Mutating a minibinder against an N-acetyltransferase domain

The target, an N-acetyltransferase domain-containing protein (possibly just one domain of it): MSHFDMLVKLYELDTNLNCIDKLKEEKVIIRKPIAPEKSVILNWIKGNFAQAWANEAEVAFMNSPKSIFIATKENKLIGFACYDATVLNFFGPTGVCESTRGLGVGKALLKACLVDMKLKGYAYAIIGAVGPAEFYEKAVGAVKIENSWPGAYRDMLK

The starting binder, 66 residues long: SEADNERARRLIKIAKKLLERGLFNSYDAREVASRIKRLLRVFNIDDPEVVEEAIEFIRELRRRFR

Structure prediction before any mutation:
């Protein structure tokens, strides 16, 4: 099955962040990282996901203001999400440690990124190369962009 | 204009939501303060309460992020 990009109309986005507040009950913190954390975060992404995702996360880490959020549980890294990393205006990459899935960490990271994008003045966000669309549709009202693959990834070296 | 007043209110409201949750650092503060100053200069923001809120929010950002 081919991938799709998805579009979020940020001007219609519900900016409620209660999902982040609720995570504190599970000792989960969503925040932007600080500069000394760069290598620890990128090594964690490489080890748990892929070097390509670590490369994209490095772009987001180096943006000013940073366009990456991390999730920690009891001071251990359990997830991350980026925007303006793959290309400008795109959300992604994002990943959550499998052992902590089901807590809503992925949605919280997504909402943090999209609200931050709305703050910066984006009217739209693009969620790149999505396979299963239902999560994004339910979480943030994303809609599929028809014929969007390979899109921004055209002729990418592998 | 009321459209311009609402633009400023919306920016401040979103920034406050991020700030109160610790999703906002000194680089974000600098960026947002700069944008609020630009809005006050460029747009027709004529509601005195909006102007006062904008100025006070800039002062709050400076206090918190020294």
């Amino acid at each position: 099955m081919s991938h799709f990009d998805m579009l979020v109309k940020l001007y219609e986005l519900d900016t409620n962040l209660n999902c982040i507040d609720k995570l504190k009950e599970e000792k989960v913190i969503i925040r932007k990282p600080i500069a000394p954390e760069k290598s620890v975060i990128l090594n964690w992404i490489k080890g748990n996901f892929a070097q390509a995702w670590a490369n994209e996360a490095e772009v987001a880490f180096m943006n000013s203001p940073k366009s990456i959020f991390i999730a920690t549980k009891e001071n251990k890294l359990i997830g991350f999400a980026c925007y303006d990393a793959t290309v400008l205006n795109f959300f992604g990459p994002t990943g959550v440690c499998e052992s902590t899935r089901g807590l809503g960490v992925g949605k919280a990271l997504l909402k943090a990124c999209l609200v931050d994008m709305k703050l910066k003045g984006y009217a739209y966000a693009i969620i790149g190369a999505v396979g299963p669309a239902e999560f994004y549709e339910k979480a943030v009202g994303a809609v599929k962009i028809e014929n969007s693959w390979p899109g921004a990834y055209r002729d990418m070296l592998k | 204009s009321e459209a311009d007043n609402e633009r400023a209110r919306r920016l401040i409201k979103i920034a406050k939501k991020l700030l109160e949750r610790g999703l906002f650092n000194s680089y974000d503060a600098r960026e947002v303060a700069s944008r609020i100053k630009r809005l006050l200069r460029v747009f027709n923001i004529d509601d005195p309460e909006v102007v006062e809120e904008a100025i006070e929010f800039i002062r709050e950002l400076r206090r918190r992020f020294r």

The site on the target combined hydrophobic residues (Leu17, Ile20, Ile30, Pro65, Phe69, Val115, Leu119) with charged ones (Asp21, Lys32, Asp116, Lys118, Lys120). The binder faced it with its first two helices and the loop between them. Every structure and binding effect described here came from prediction, so they are plausible estimates and not measurements. Each round mutated the current lead, meaning the best design up to that point, and was compared with it.

Round 1. R21E/L23F changed the binder's Arg21, in helix 1, and Leu23, in the loop. Arg21 had rested on the target's Leu17 and formed a salt bridge with its Asp21, while Leu23 had packed against Ile30 and Phe69. The variant ranked far lower, and no reliable complex emerged. Glutamate facing an aspartate may have turned attraction into repulsion, though the larger phenylalanine could also have contributed.

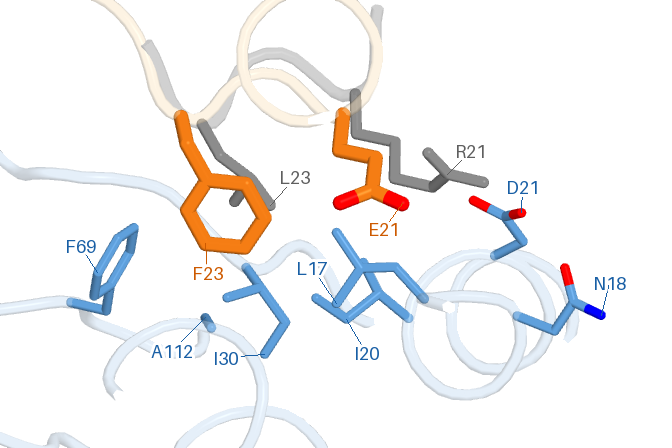
R21E/L23F overlaid on the earlier pose near target Leu17, Asp21, Ile30 and Phe69, with old side chains gray, new ones orange and target residues blue. Throughout, dashed lines are the polar contacts of just the one model drawn; a bond that most other predictions lack is treated as absent in the text.

Round 2. R21K alone swapped the binder's partner for target Asp21 from arginine to lysine. Predicted binding was essentially unchanged, and the starting design stayed in front. Lysine kept both the salt bridge and the packing on target Leu17, suggesting that either long, positive side chain could do the job.

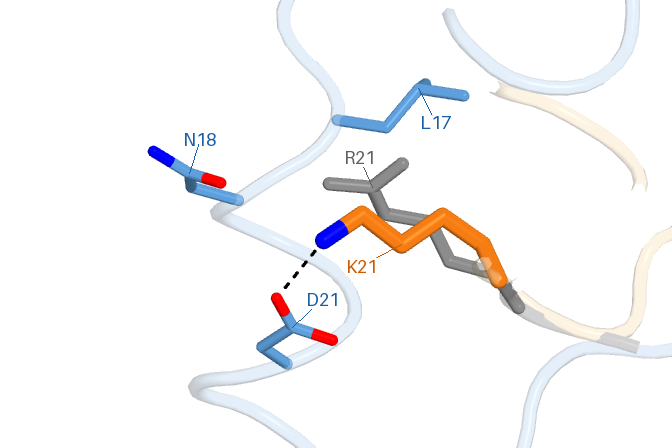
R21K beside target Leu17, Asn18 and Asp21.

Round 3. K17Y/G22N replaced the binder's Lys17, which had hydrogen-bonded to and leaned on target Thr15 from helix 1, and loop residue Gly22, which had only grazed target Arg31. The result was a large predicted loss, with the binder's placement left uncertain. Tyrosine may have been a poor partner for Thr15, or the loop may have missed glycine's flexibility.

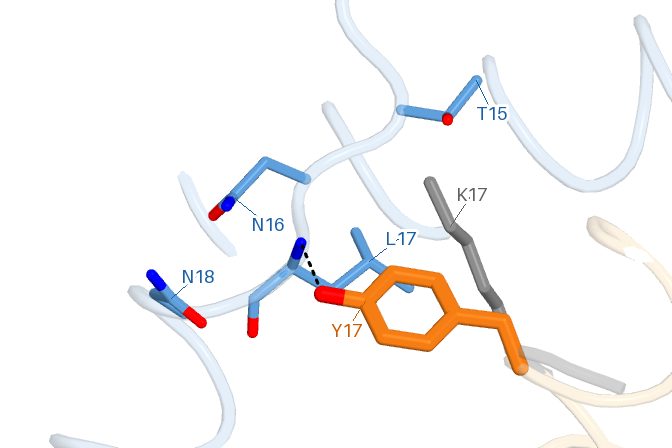
K17Y next to target Thr15, Asn16, Leu17 and Asn18.

Round 4. L11W/D28Q made one mutation in each helix. The binder's Leu11 had just reached target Leu119. Its Asp28 had paired with target Lys32 and touched Pro65, while sitting near the like-charged Asp116. The pair came out far behind in the prediction and gave no trustworthy pose. Glutamine could not keep the salt bridge, and tryptophan may have crowded helix 1, but the two effects could not be separated.

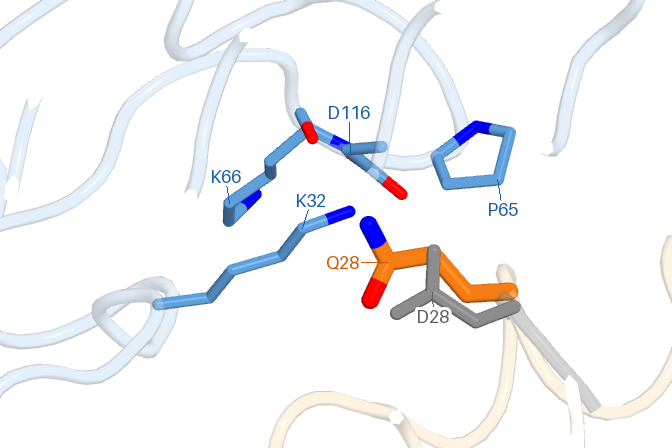
D28Q overlaid on the earlier pose, among target Lys32, Pro65, Lys66 and Asp116.

Round 5. L23I exchanged the binder's loop leucine, which lay against target Ile30 and Phe69, for its isomer. This was predicted to diminish binding sharply, and the binder found no convincing position. Isoleucine is the same size and similarly hydrophobic but branches closer to the backbone, so shape probably mattered here.

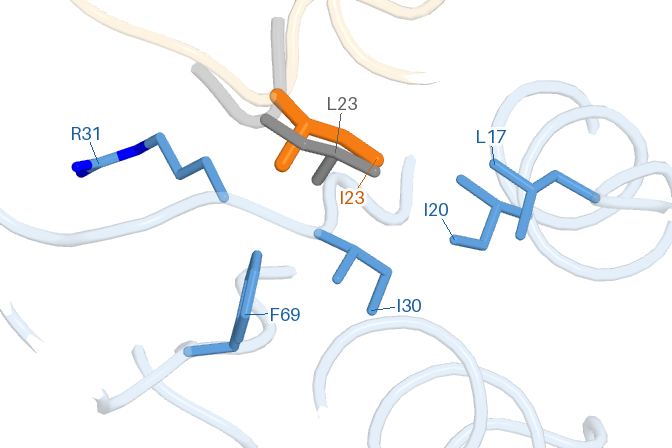
L23I with target Leu17, Ile20, Ile30 and Phe69.

Round 6. A15V/L18P altered two residues of binder helix 1. Ala15 had brushed target Leu119, and Leu18 had packed on Val115 and Leu119. The design ranked much lower, without a dependable docking arrangement. Proline was the likelier culprit, since it lacks the backbone NH that a helix needs, but valine was not tested alone.

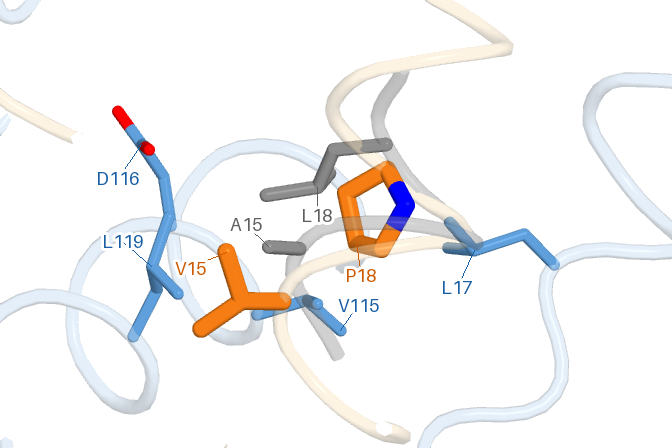
A15V/L18P overlaid on the earlier pose, facing target Val115, Asp116 and Leu119.

Round 7. L18Q on its own put glutamine where the binder's Leu18 had covered target Val115 and Leu119. Predicted binding was greatly reduced, and the complex could not be modelled with confidence. Glutamine suits helices well, so the trouble was more likely a polar amide pressed against a hydrophobic surface.

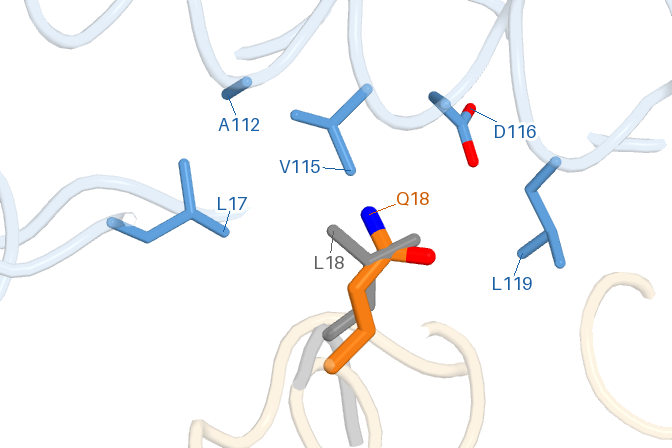
L18Q near target Ala112, Val115, Asp116 and Leu119.

Round 8. G22D added an acidic side chain to the binder's loop, where glycine had made only glancing contact with target Arg31. It ranked about level with the current lead and was not kept. Aspartate hardly reached Arg31 either and formed no salt bridge. The loop evidently did not require glycine, which hinted that K17Y had been the costlier half of round 3.

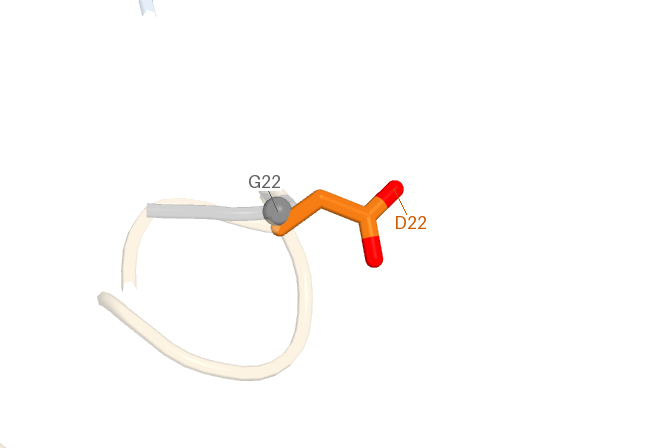
G22D, with no target residue close enough to be drawn.

Round 9. R21L put leucine in place of the binder arginine that had touched target Leu17 and paired with Asp21. A steep predicted loss followed, with no well-defined binding mode. Leucine could in principle pack on Leu17 but offered Asp21 no charge, so hydrophobic contact alone seemed insufficient.

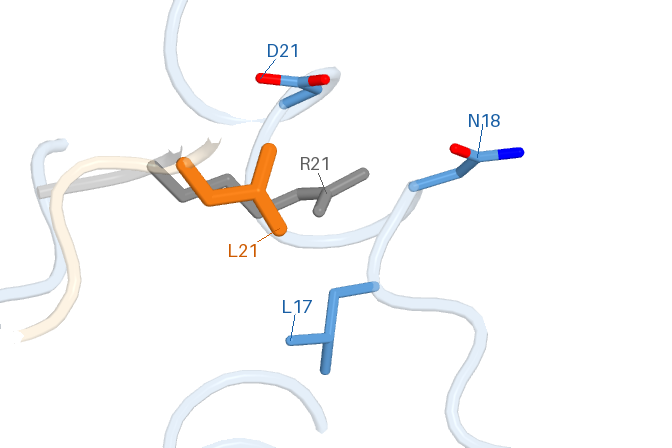
R21L alongside target Leu17, Asn18 and Asp21.

Round 10. R21S tried a small polar residue at the same binder position, opposite target Leu17 and Asp21. It fell far behind in the prediction, and its pose was unresolved. Serine has neither arginine's reach nor its charge. Of the replacements tried here, only lysine had held up, pointing to a need for a positive partner for Asp21.

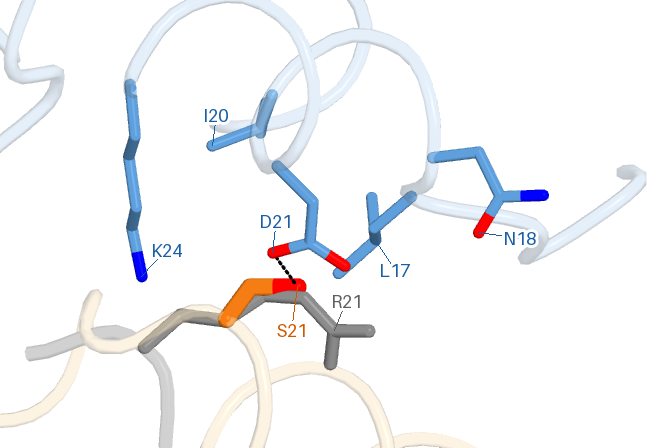
R21S with target Leu17, Ile20, Asp21 and Lys24.

Round 11. N25D changed a binder loop asparagine that had lain at the fringe of target Lys32. Predicted binding was improved, and this became the current lead. Asp25 only skimmed Lys32 and Pro65, so direct contacts did not explain the gain. A negative charge near the target's lysines may have supplied longer-range attraction.

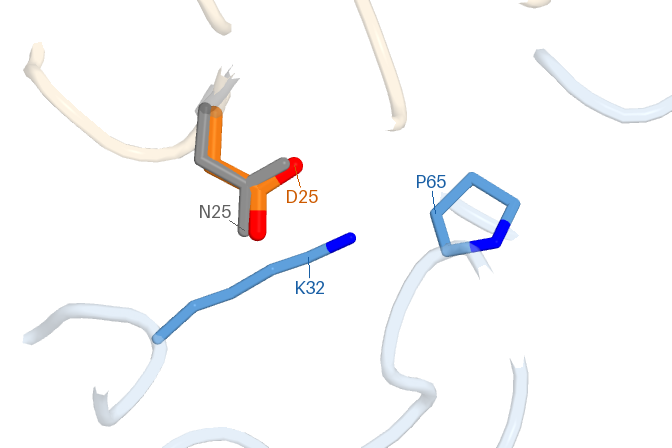
N25D near target Lys32 and Pro65.

Round 12. L23W placed the largest side chain where the binder's Leu23 had met target Ile30 and Phe69. The variant ranked far below the current lead. Yet tryptophan kept both contacts, also reached target Leu17, Ile20, Arg31 and Ala112, and hydrogen-bonded to the Ile30 backbone. Meanwhile the binder's Lys17 shifted its hydrogen bond to the backbone of target Thr15. The contacts did not account for so large a drop, though the bulky ring may have strained the fit.

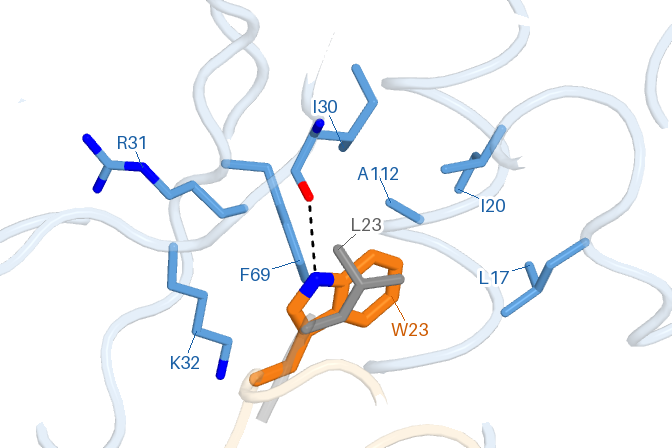
L23W surrounded by target Leu17, Ile20, Ile30, Arg31, Phe69 and Ala112.

Round 13. L23Q/D28T replaced the binder's Leu23, seated on target Ile30 and Phe69, and its Asp28, which had contacted target Pro65 and bridged to Lys32. Predicted binding dropped heavily, and no credible pose remained. Losing either the hydrophobic contact or the charge pair might have been enough. As in round 4, the second mutation obscured how much Asp28 mattered.

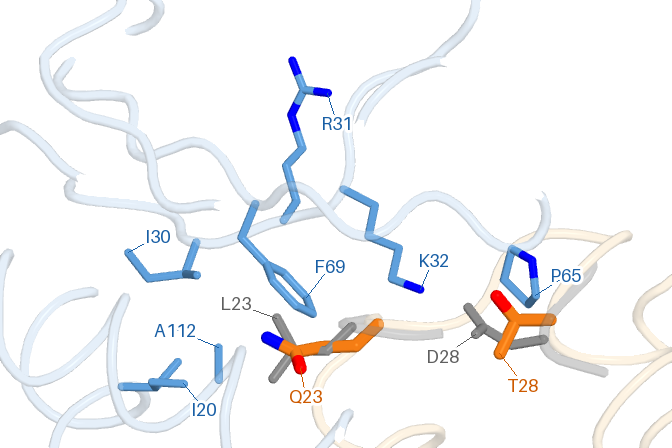
L23Q/D28T overlaid on the earlier pose, by target Ile30, Lys32, Pro65 and Phe69.

Round 14. E31W introduced tryptophan into binder helix 2, where glutamate had packed only on target Pro65. This was predicted to boost binding and was carried forward with N25D. Trp31 spanned target Pro65, Leu119 and Lys120, although the binder's Arg35 lost its hydrogen bond to the Leu119 backbone. The broad ring probably covered nonpolar surface, including the lysine's carbon chain, that glutamate had left open.

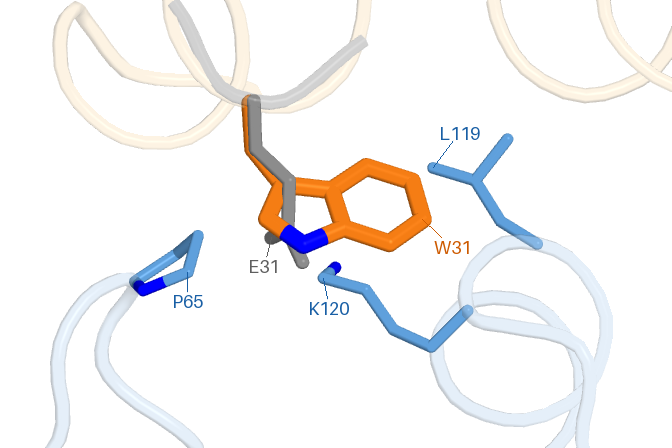
E31W against target Pro65, Leu119 and Lys120.

Round 15. L18M/Y27A changed the binder's Leu18, on target Val115 and Leu119, and its helix 2 residue Tyr27, on target Pro65. The pair came out ahead in the prediction, and both mutations joined the current lead. Met18 kept leucine's contacts and added target Asp116, while Ala27 still touched Pro65. The binder's Phe24 now packed on target Leu119, and its Asp28 on Lys32. Flexible methionine or the removal of a bulky ring may have let the surfaces settle together, but neither could be credited alone.

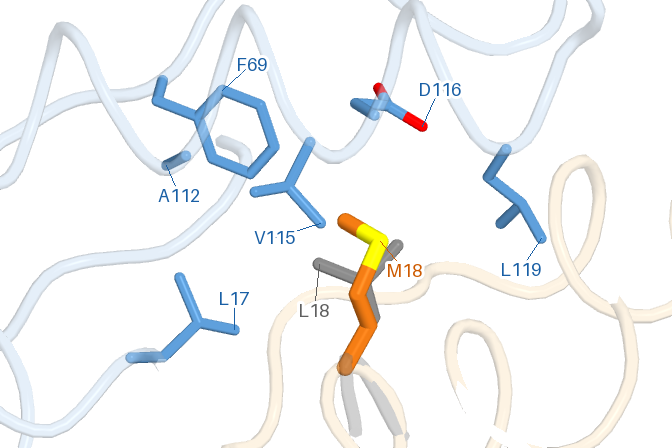
L18M among target Phe69, Ala112, Val115, Asp116 and Leu119.

Round 16. D25E lengthened the binder's loop aspartate, which by then lightly touched target Lys32, Pro65 and Lys66. There was no clear predicted gain or loss, so Asp25 stayed. Glutamate packed on Lys66, formed a salt bridge with it and hydrogen-bonded to its backbone. Since these additions brought no advantage, the charge itself may have counted for more than a specific pairing.

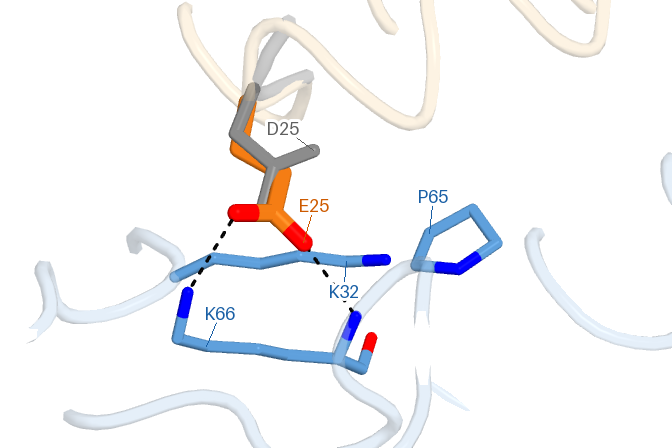
D25E beside target Lys32, Pro65 and Lys66.

Round 17. S1D/F24L altered the binder's first residue, which had no lasting contact with the target, and loop residue Phe24, which had rested on target Leu119. The ranking hardly moved, and neither mutation was adopted. Asp1 stayed clear of the target and Leu24 only just reached Leu119, suggesting that the phenylalanine's contact was a minor one.

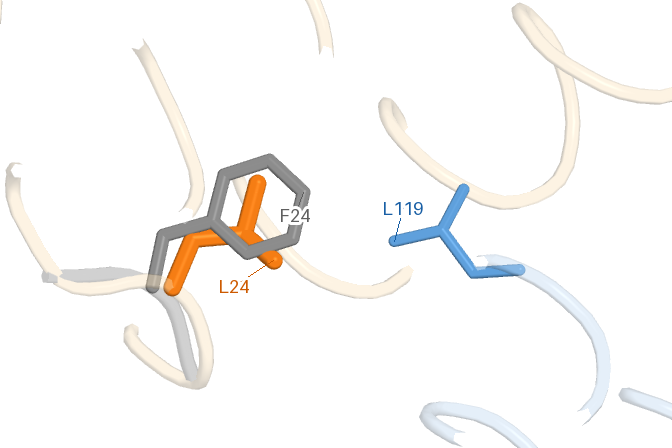
F24L next to target Leu119.

Round 18. D25Y put an aromatic residue where the binder's aspartate had skirted target Lys32, Pro65 and Lys66. Predicted binding was reduced, so the current lead stood. Tyrosine packed on target Lys32 and Ile34 and hydrogen-bonded to the Lys32 backbone, while the binder's Leu23 lost a contact with target Ile20. Both acids had now outranked a neutral residue at position 25, consistent with a preference for negative charge.

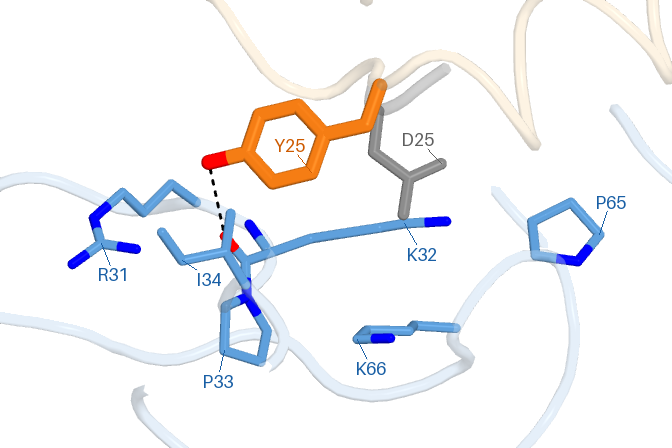
D25Y near target Lys32, Ile34, Pro65 and Lys66.

Round 19. L11V/I14V shortened two side chains in binder helix 1. In the current lead, Leu11 had packed on target Leu119, and Ile14 on Thr15, Lys118 and Leu119. The variant ranked lower and was set aside. Val11 scarcely met Leu119, Val14 lost Lys118, and the binder's Leu23 slipped off target Ile20. New contacts to Leu119 from the binder's Ala15 and Arg35 apparently did not compensate. Thinner packing was a likely cause, though the share of each mutation was unknown.

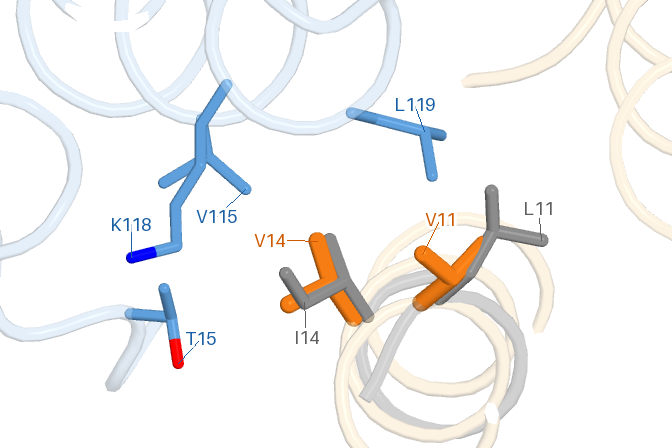
L11V/I14V facing target Thr15, Val115, Lys118 and Leu119.

The best design overall was the lead from round 15, carrying L18M/N25D/Y27A/E31W. It ranked far higher than the start, and its interface was predicted with confidence.

Its sequence: SEADNERARRLIKIAKKMLERGLFDSADARWVASRIKRLLRVFNIDDPEVVEEAIEFIRELRRRFR

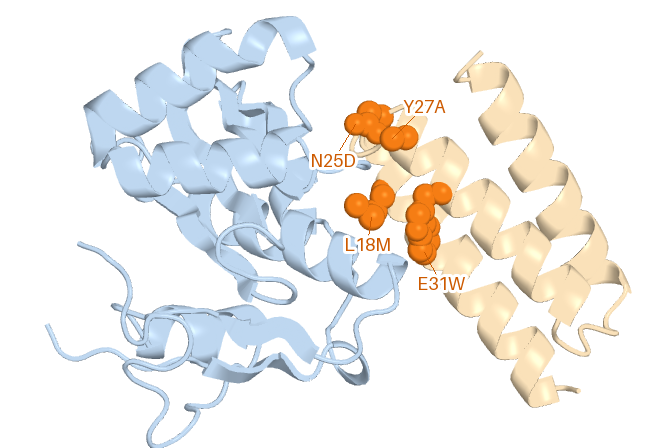
The final complex, with the target pale blue, the binder pale orange and the side chains that differ from the start as orange spheres.

The predictions favored a binder that surrounded target Leu119 with hydrophobic side chains, using Leu11, Ile14, Met18, Phe24 and Trp31. Binder position 18, which also covered target Val115, suited methionine or leucine. Position 31 benefited from a large aromatic ring spanning target Pro65, Leu119 and Lys120, while alanine sufficed at 27 alongside Met18. At binder position 23, against target Ile20, Ile30 and Phe69, no tested substitute matched leucine.

Around that core, the predictions favored complementary charges: arginine or lysine at binder position 21 for target Asp21, and aspartate or glutamate at 25 near target Lys32 and Lys66. The binder's Asp28, finally paired with target Lys32 and Lys120, and its Lys17, hydrogen-bonded to target Thr15, looked worth keeping, although neither was mutated alone.

The choices to avoid, by these predictions, were losing the positive charge at binder position 21, glutamine or proline at 18, reshaping or enlarging 23, tyrosine at 25, and shrinking 11 and 14 together. Extra contacts were not enough in themselves, and side chains seemed to need the shape and charge that suited their part of the target.